A minibinder at a strand of 5-hydroxyisourate hydrolase

The starting design was a 72-residue minibinder against 5-hydroxyisourate hydrolase, an enzyme of uric acid breakdown.

Target sequence: MDEQTAERSHITTHILDTGTGRPASGVKATLEANSASGWQEIGSQITDADGRIKHLGPTQVEIGRYRISFETGDYFGKQGTETFFPAVSIEFYVSDVAEHYHVPLLISPFAYSTYRGS

Starting binder sequence: SKFWKLLRFLLRKNGSPGLTKFVDKALSKPKLETVLREDEKYYFFELRAEDKKKNESIIFVAAVEKKDFENQ

The two are predicted to dock like this:
């Protein structure tokens, strides 16, 4: 493994378009951390050709509440596809800073899902 | 129940092999929770599936337009 693979962000994502069966490339995702004063953006990136973001925010985050917002409406809009959801937001806890947090998303025009584990 | 009829309707109309396989995986887990809500135009439904022994969970959320479901 070279240094680039070892320096992925603490939080990563992968988006699959279940309507087409292919990775959802070109989806903007914004990572926010919750604080006493509200949500603060700590990273923003666009999914690559494989539908992945490997560098979404810091390489290390603190224990807390986090949210990734995915601009899925723009993604489907570029394809001329109607969708119910202008965006999808997934809120989650980081409770063990020694663990890596992968937050996957499966999307279709009128449904979405996420999962943890296999 | 209406939740399961809606889920089957969604998969028949808009499902892909990948989505159907994913939903089948969720339905195989030992703990399932379902939520169904509606407004004037839509049914909104959520499936939460969990296997605590394997530290696995799935959340699935969908919207189905009432006209589409009720006109079949």
């Amino acid at each position: 493994m070279d240094e680039q693979t070892a320096e992925r962000s603490h939080i990563t994502t992968h988006i699959l378009d279940t309507g087409t069966g292919r990775p959802a490339s070109g989806v903007k995702a914004t990572l926010e951390a919750n604080s006493a004063s509200g949500w603060q953006e700590i990273g923003s990136q666009i999914t690559d050709a494989d539908g992945r973001i490997k560098h979404l925010g810091p390489t290390q985050v603190e224990i807390g509440r986090y949210r990734i917002s995915f601009e899925t409406g723009d993604y489907f809009g570029k394809q001329g596809t109607e969708t119910f959801f202008p965006a999808v937001s997934i809120e989650f806890y980081v409770s063990d800073v020694a663990e890596h947090y992968h937050v996957p998303l499966l999307i279709s025009p009128f449904a979405y899902s996420t999962y943890r584990g296999s | 129940s209406k939740f399961w009829k809606l889920l089957r309707f969604l998969l028949r109309k808009n499902g892909s092999p990948g989505l159907t396989k994913f939903v089948d995986k969720a339905l195989s887990k030992p703990k399932l929770e379902t939520v169904l809500r509606e407004d004037e135009k839509y049914y909104f439904f959520e499936l939460r599936a969990e296997d605590k022994k394997k530290n696995e969970s799935i959340i699935f959320v969908a919207a189905v337009e009432k006209k589409d479901f009720e006109n079949q």

All structures were computed, and each outcome reflects a prediction of how well the chains fit together, not a measurement.

The binder's third strand lay alongside a target strand, with binder S57, I59, V61 and A63 forming backbone hydrogen bonds to target R116, T114, Y112 and F110, respectively. The intervening binder side chains, I58, F60 and A62, covered target Y115, S113 and A111. From the binder's second helix, F22 rested on target L106, S113 and Y115, while Y42 and F44 of its second strand met target F84. Binder S16 and K25 made hydrogen bonds to the backbone of target T18 and S118, respectively. This design served as the first baseline, the best design so far, from which each candidate was made by replacing binder residues.

1. When I59A was introduced, predicted binding stayed about the same. Alanine kept the backbone hydrogen bond to target T114 but gave up isoleucine's side-chain contact with it, and the bond from binder K25 to target S118 also disappeared. Neither lost interaction appeared to count for much, and the baseline was unchanged.

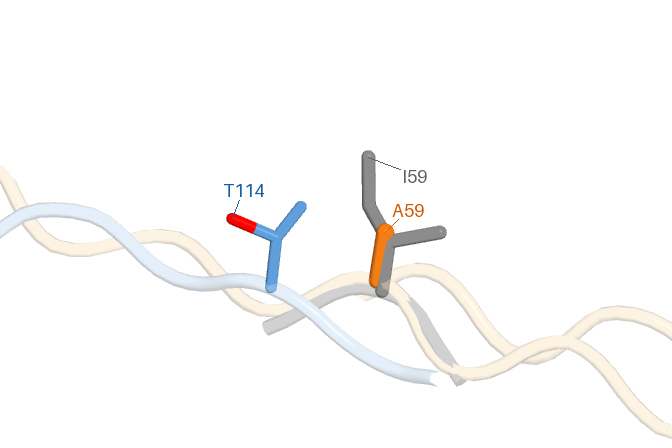
I59A beside target T114, with the old side chain in gray, the new one in orange and the target in blue. Only one of the repeated predictions is pictured each time, with dashes for its possible hydrogen bonds; a bond that most other predictions lack is treated as absent in the text.

2. A63Y pushed predicted binding downward. Like alanine, tyrosine at this third-strand position lay against target F84 and bonded to the backbone of target F110, so the contacts did not explain the decline. The ring may have been awkward to accommodate, and alanine was retained.

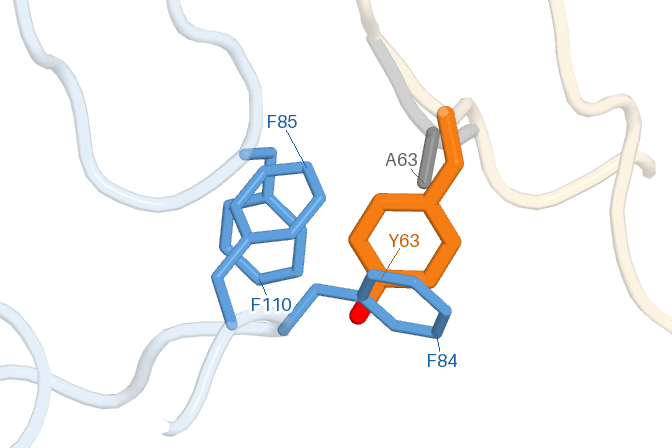
A63Y with target F84, F85 and F110.

3. With I59L, the candidate ranked above the baseline in predicted binding. Leucine made the same backbone bond and side-chain contact with target T114 as isoleucine. Its branch point, one carbon farther from the backbone, may have given a better fit, although the contacts showed no difference. I59L was carried forward.

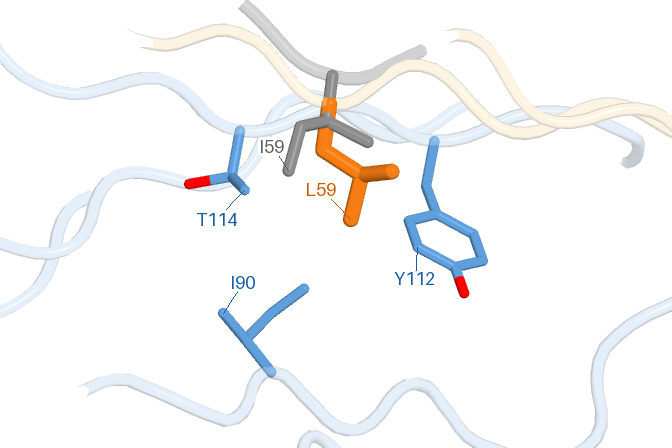
I59L with target I90, Y112 and T114.

4. When I58P and A62E were introduced together, predicted binding weakened greatly. In the baseline's third strand, I58 had grazed target T114 and Y115 and A62 had sat against target A111; the candidate could not be placed on the target with confidence. Proline tends to disrupt strands, and glutamate would have brought bulk and charge to a small nonpolar contact. Either could have been responsible, and neither was kept.

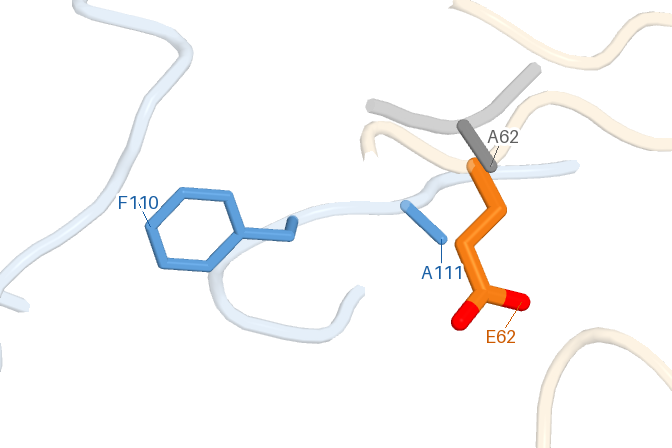
A62E near target F110 and A111, with the candidate laid onto the earlier design's pose.

5. K31I moved predicted binding essentially nowhere. Neither lysine nor isoleucine at this site in the binder's first strand made lasting contact with the target, which probably explained why removing a charge mattered so little. The baseline stood.

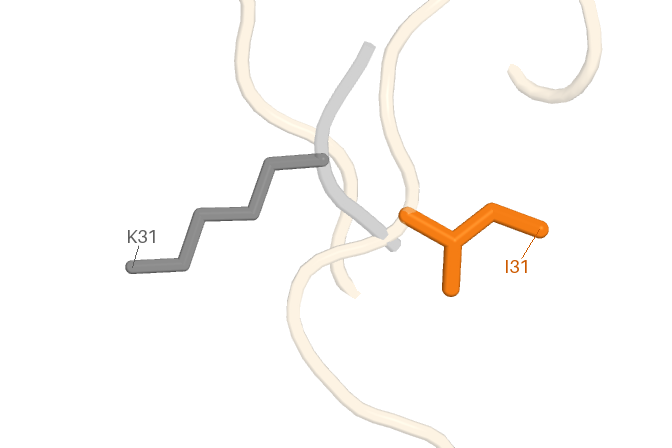
K31I, with the old binder laid onto the new pose and no target residue near enough to draw.

6. With T34I, the candidate was predicted to rank alongside the baseline. This first-strand position also stayed clear of the target before and after, so the added hydrophobic surface apparently found no partner there. The replacement was set aside.

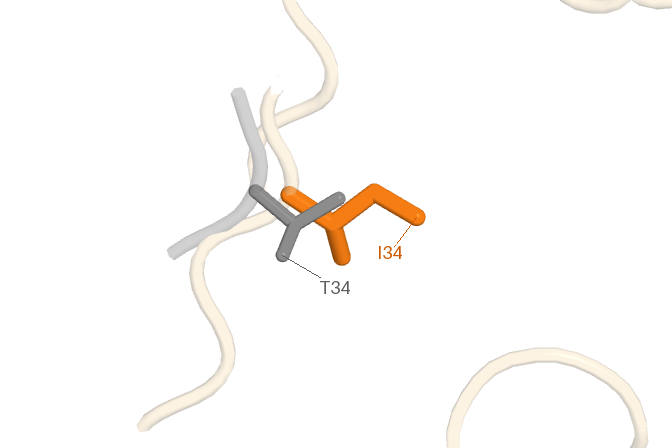
T34I, with no target residue near enough to draw.

7. When S57F and L59Y were introduced, computed binding remained much as before. Both third-strand positions kept their backbone pairing. F57 added packing against target Y115 and R116, while Y59 still lay on target T114 and gained a backbone hydrogen bond to target S113. The extra contacts brought no net advantage, and the pair was not adopted.

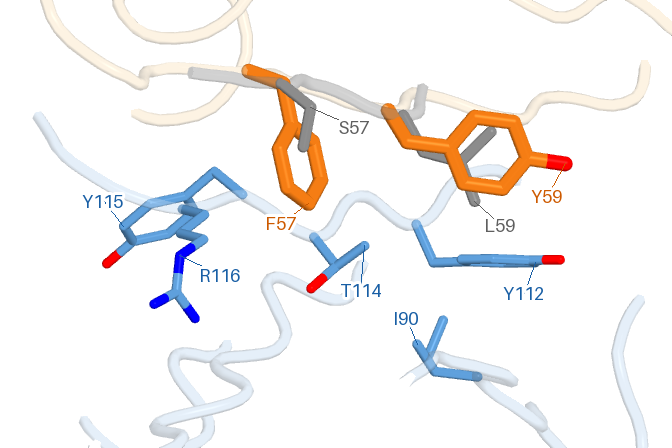
L59Y and S57F with target I90, Y112, T114, Y115 and R116.

8. F60L pushed predicted binding in neither direction. Phenylalanine had reached from the third strand to target A111 and S113, whereas leucine covered only the latter. A smaller hydrophobic side chain thus seemed adequate here, though the baseline kept F60.

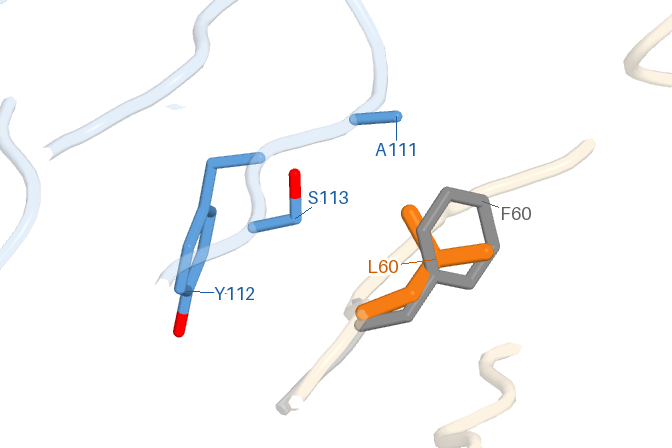
F60L with target A111, Y112 and S113.

9. With A62L, the candidate fell far below the baseline in predicted binding. Leucine still met target A111, but binder F60 lost its contact with that residue, and binder F22 lost target Y115. The larger side chain probably acted as a wedge, holding neighbouring parts of the interface apart where a methyl group had let them close. Alanine stayed.

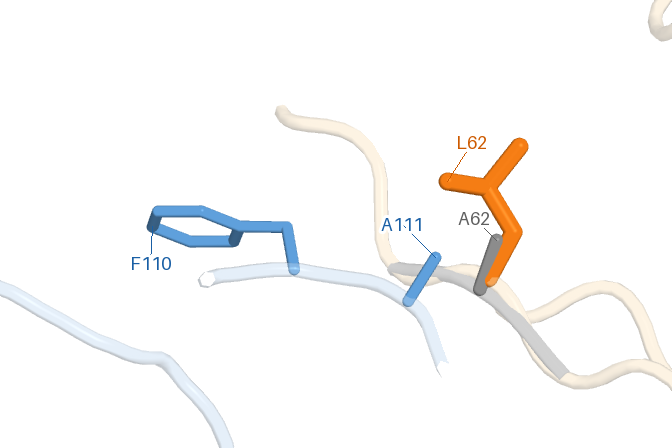
A62L with target F110 and A111.

10. When L10F and L19M were introduced, predicted binding improved. Neither leucine had engaged the target consistently. F10, in the binder's first helix, now lay against target F110 and A111, while M19, in the second, brushed target T18 and S108. The ring's new nonpolar contact was a plausible source of the gain, but the replacements were not tested separately. Both entered the baseline.

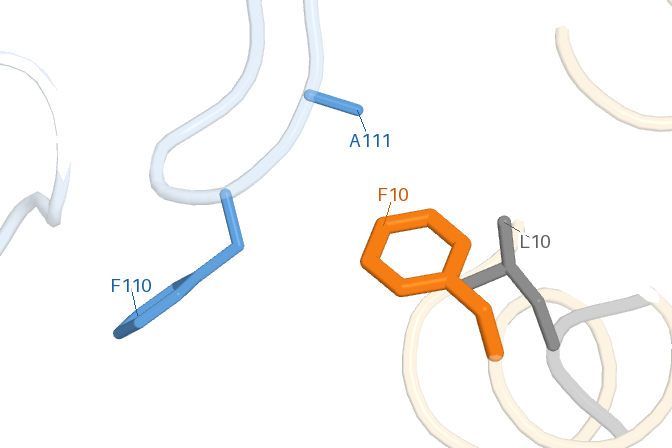
L10F with target F110 and A111.

11. S16G left predicted binding essentially level. In this baseline the loop serine only skimmed target T18, and glycine made no persistent contact. So light an interaction was apparently dispensable, but with nothing gained, serine remained.

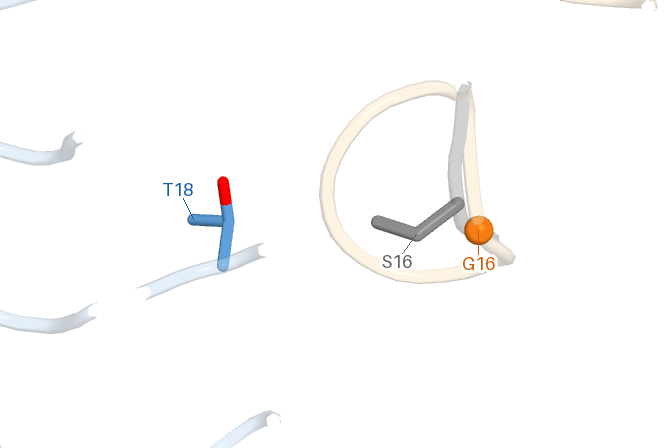
S16G beside target T18.

12. With K25L and A63W, the candidate was predicted to rank below the baseline. In the second helix, L25 lost lysine's faint contact with target S118. W63 kept the backbone bond to target F110 and spread beyond target F84 onto F85, F110, A111 and Y112. Together with the tyrosine result, this suggested that a large ring fitted position 63 poorly however much it touched, although K25L may have contributed. Both were dropped.

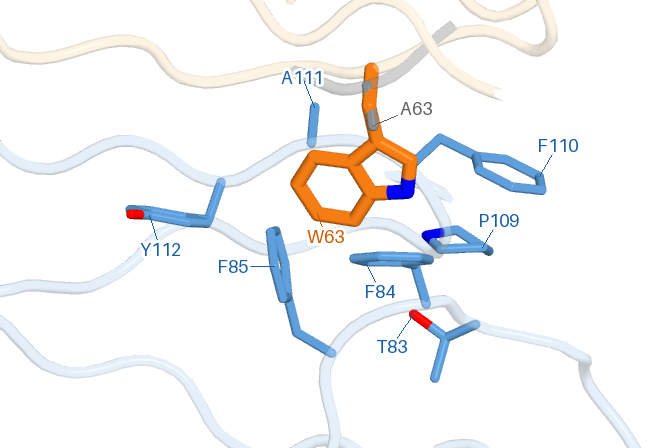
A63W with target T83, F84, F85, P109, F110, A111 and Y112.

13. When E56T was introduced, modelled binding stayed about the same. Glutamate, near the start of the third strand, had made glancing contact with target R116, G117 and S118, while threonine settled against target G117. Trading the charge for this small contact appeared neutral, and the baseline was unchanged.

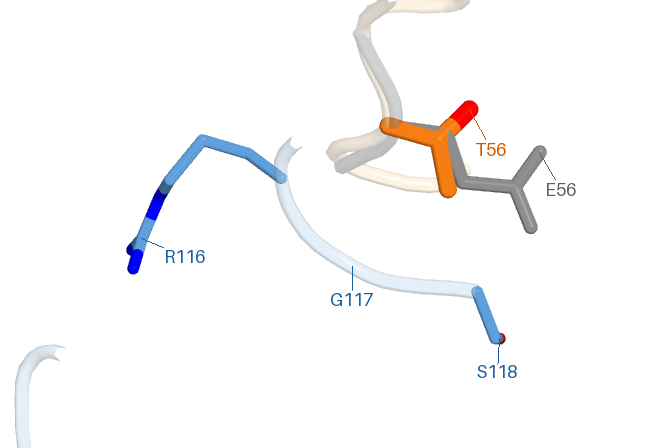
E56T with target R116, G117 and S118.

14. E56S and F60E together pushed predicted binding sharply downward. S56 rested on target G117, much as threonine had. E60 kept contact with target S113 and formed a hydrogen bond to it, but lost target A111. Since threonine at 56 and leucine at 60 had been tolerated, the cost of burying a charge at 60 was the likelier cause, though it was not isolated. Neither replacement was kept.

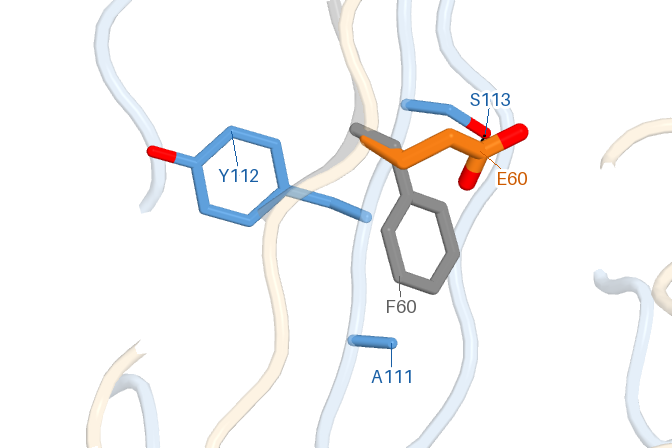
F60E with target A111, Y112 and S113.

15. With F10Y and N55G, the candidate ranked level with the baseline in predicted binding. Y10 preserved the packing against target F110 and A111 and added a hydrogen bond to target S108, and binder Y42 gained contact with target F110. Position 55, in the third strand, only grazed target R116 and G117 in either form. The new bond may merely have replaced one to water. The baseline stood.

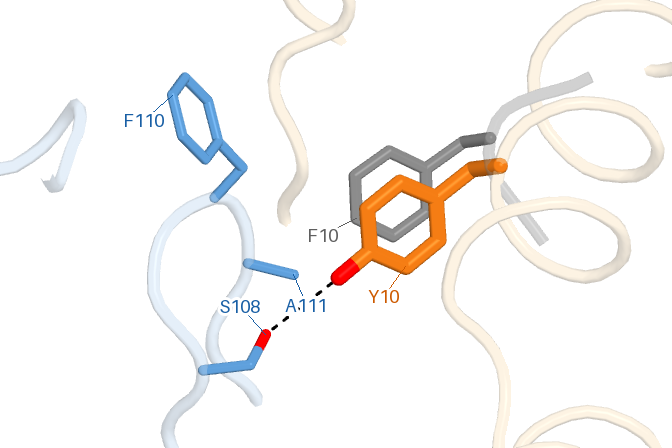
F10Y with target S108, F110 and A111.

16. When I58Y was introduced, predicted binding improved. Isoleucine had only skirted target T114 and Y115 in the baseline, whereas tyrosine lay against the Y115 ring, and binder F22 gained contact with target T114. The longer aromatic side chain probably filled a loosely packed part of the interface. I58Y was carried forward.

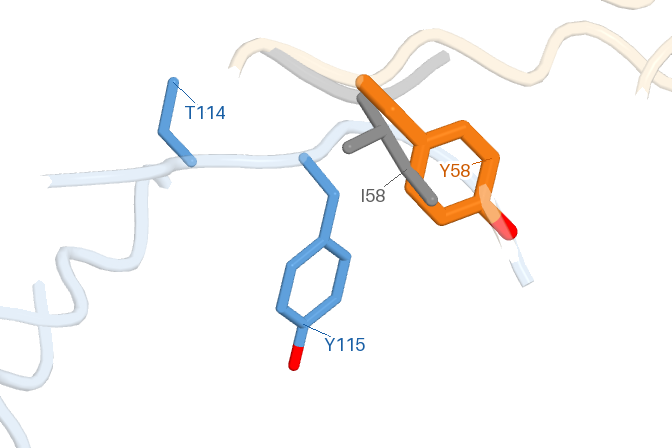
I58Y with target T114 and Y115.

17. S57M shifted predicted binding neither up nor down. Methionine kept serine's backbone hydrogen bond to target R116 and added no contact. As the candidate carrying phenylalanine had also suggested, this position seemed to act mainly through its backbone. Serine was retained.

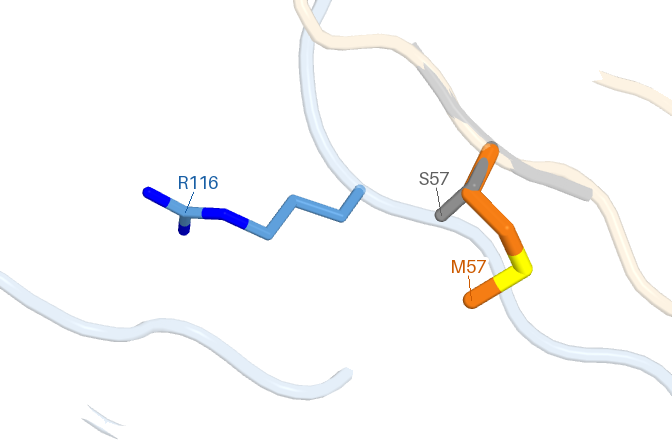
S57M beside target R116.

18. With G18I and E65K, the candidate was predicted to rank above the baseline. Neither original residue had held a contact with the target. I18, in the second helix, now rested on target L16 and T18, while K65, in the third strand, formed a salt bridge with target E82 and lay against target F110. Added nonpolar packing and a complementary charge could each have helped, but their shares were not separated. Both joined the baseline.

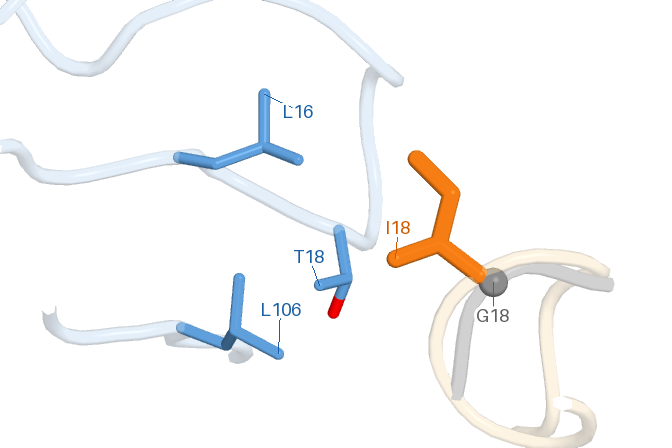
G18I with target L16, T18 and L106.

19. When N55D and A62I were introduced, predicted binding weakened. Asparagine had lightly touched target R116, G117 and S118; aspartate formed a salt bridge with target R116 but also approached the negative charge of target E99. I62 met target A111, as alanine had. Crowding at 62 would be consistent with the leucine result, although repulsion at 55 may also have mattered. Neither was adopted.

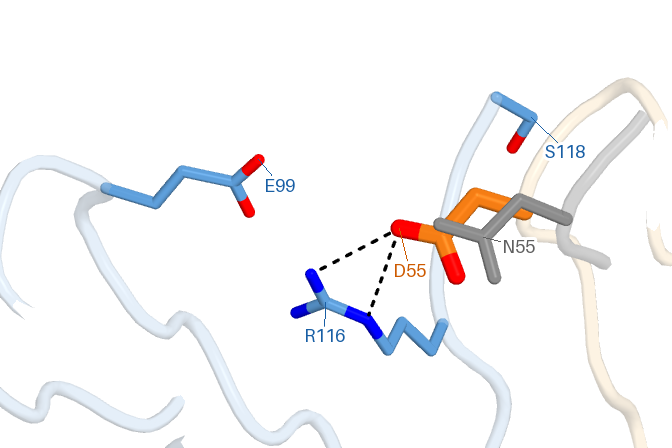
N55D with target E99, R116 and S118.

The best design overall was candidate 18, which carried L10F, G18I, L19M, I58Y, I59L and E65K. It ranked far above the starting design in predicted binding, and its interface was modelled with confidence.

Final binder sequence: SKFWKLLRFFLRKNGSPIMTKFVDKALSKPKLETVLREDEKYYFFELRAEDKKKNESYLFVAAVKKKDFENQ

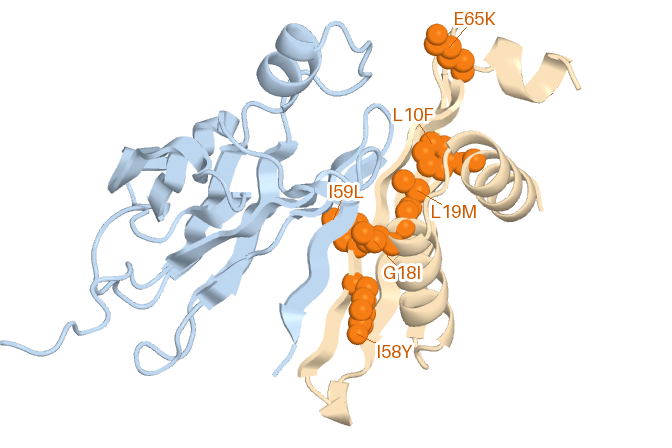
The whole final complex, with the target in pale blue, the binder in pale orange and the side chains that differ from the start as orange spheres.

The predictions favored a binder that paired its backbone, at positions 57, 59, 61 and 63, with the target segment from F110 to R116 and surrounded that pairing with fitted, largely nonpolar side chains. Within the binder strand, they preferred tyrosine to isoleucine at 58, against target Y115, and leucine to isoleucine at 59, against target T114. Position 60 accepted phenylalanine or leucine. Binder F22, Y42, F44 and V61 supplied further packing but were never varied.

Around the strand, the favored design had an aromatic ring at 10 against target F110 and A111, isoleucine at 18 against target L16 and T18, methionine at 19, and lysine at 65 opposite target E82, all supported by paired replacements only. Changes at binder 16, 31, 34 and 57, and threonine at 56, made little predicted difference.

The predictions also favored keeping alanine at binder 62 and 63, since every candidate with a larger residue at either site ranked lower. Glutamate at 60 and proline at 58 were further choices to avoid, though each was tested only alongside another replacement.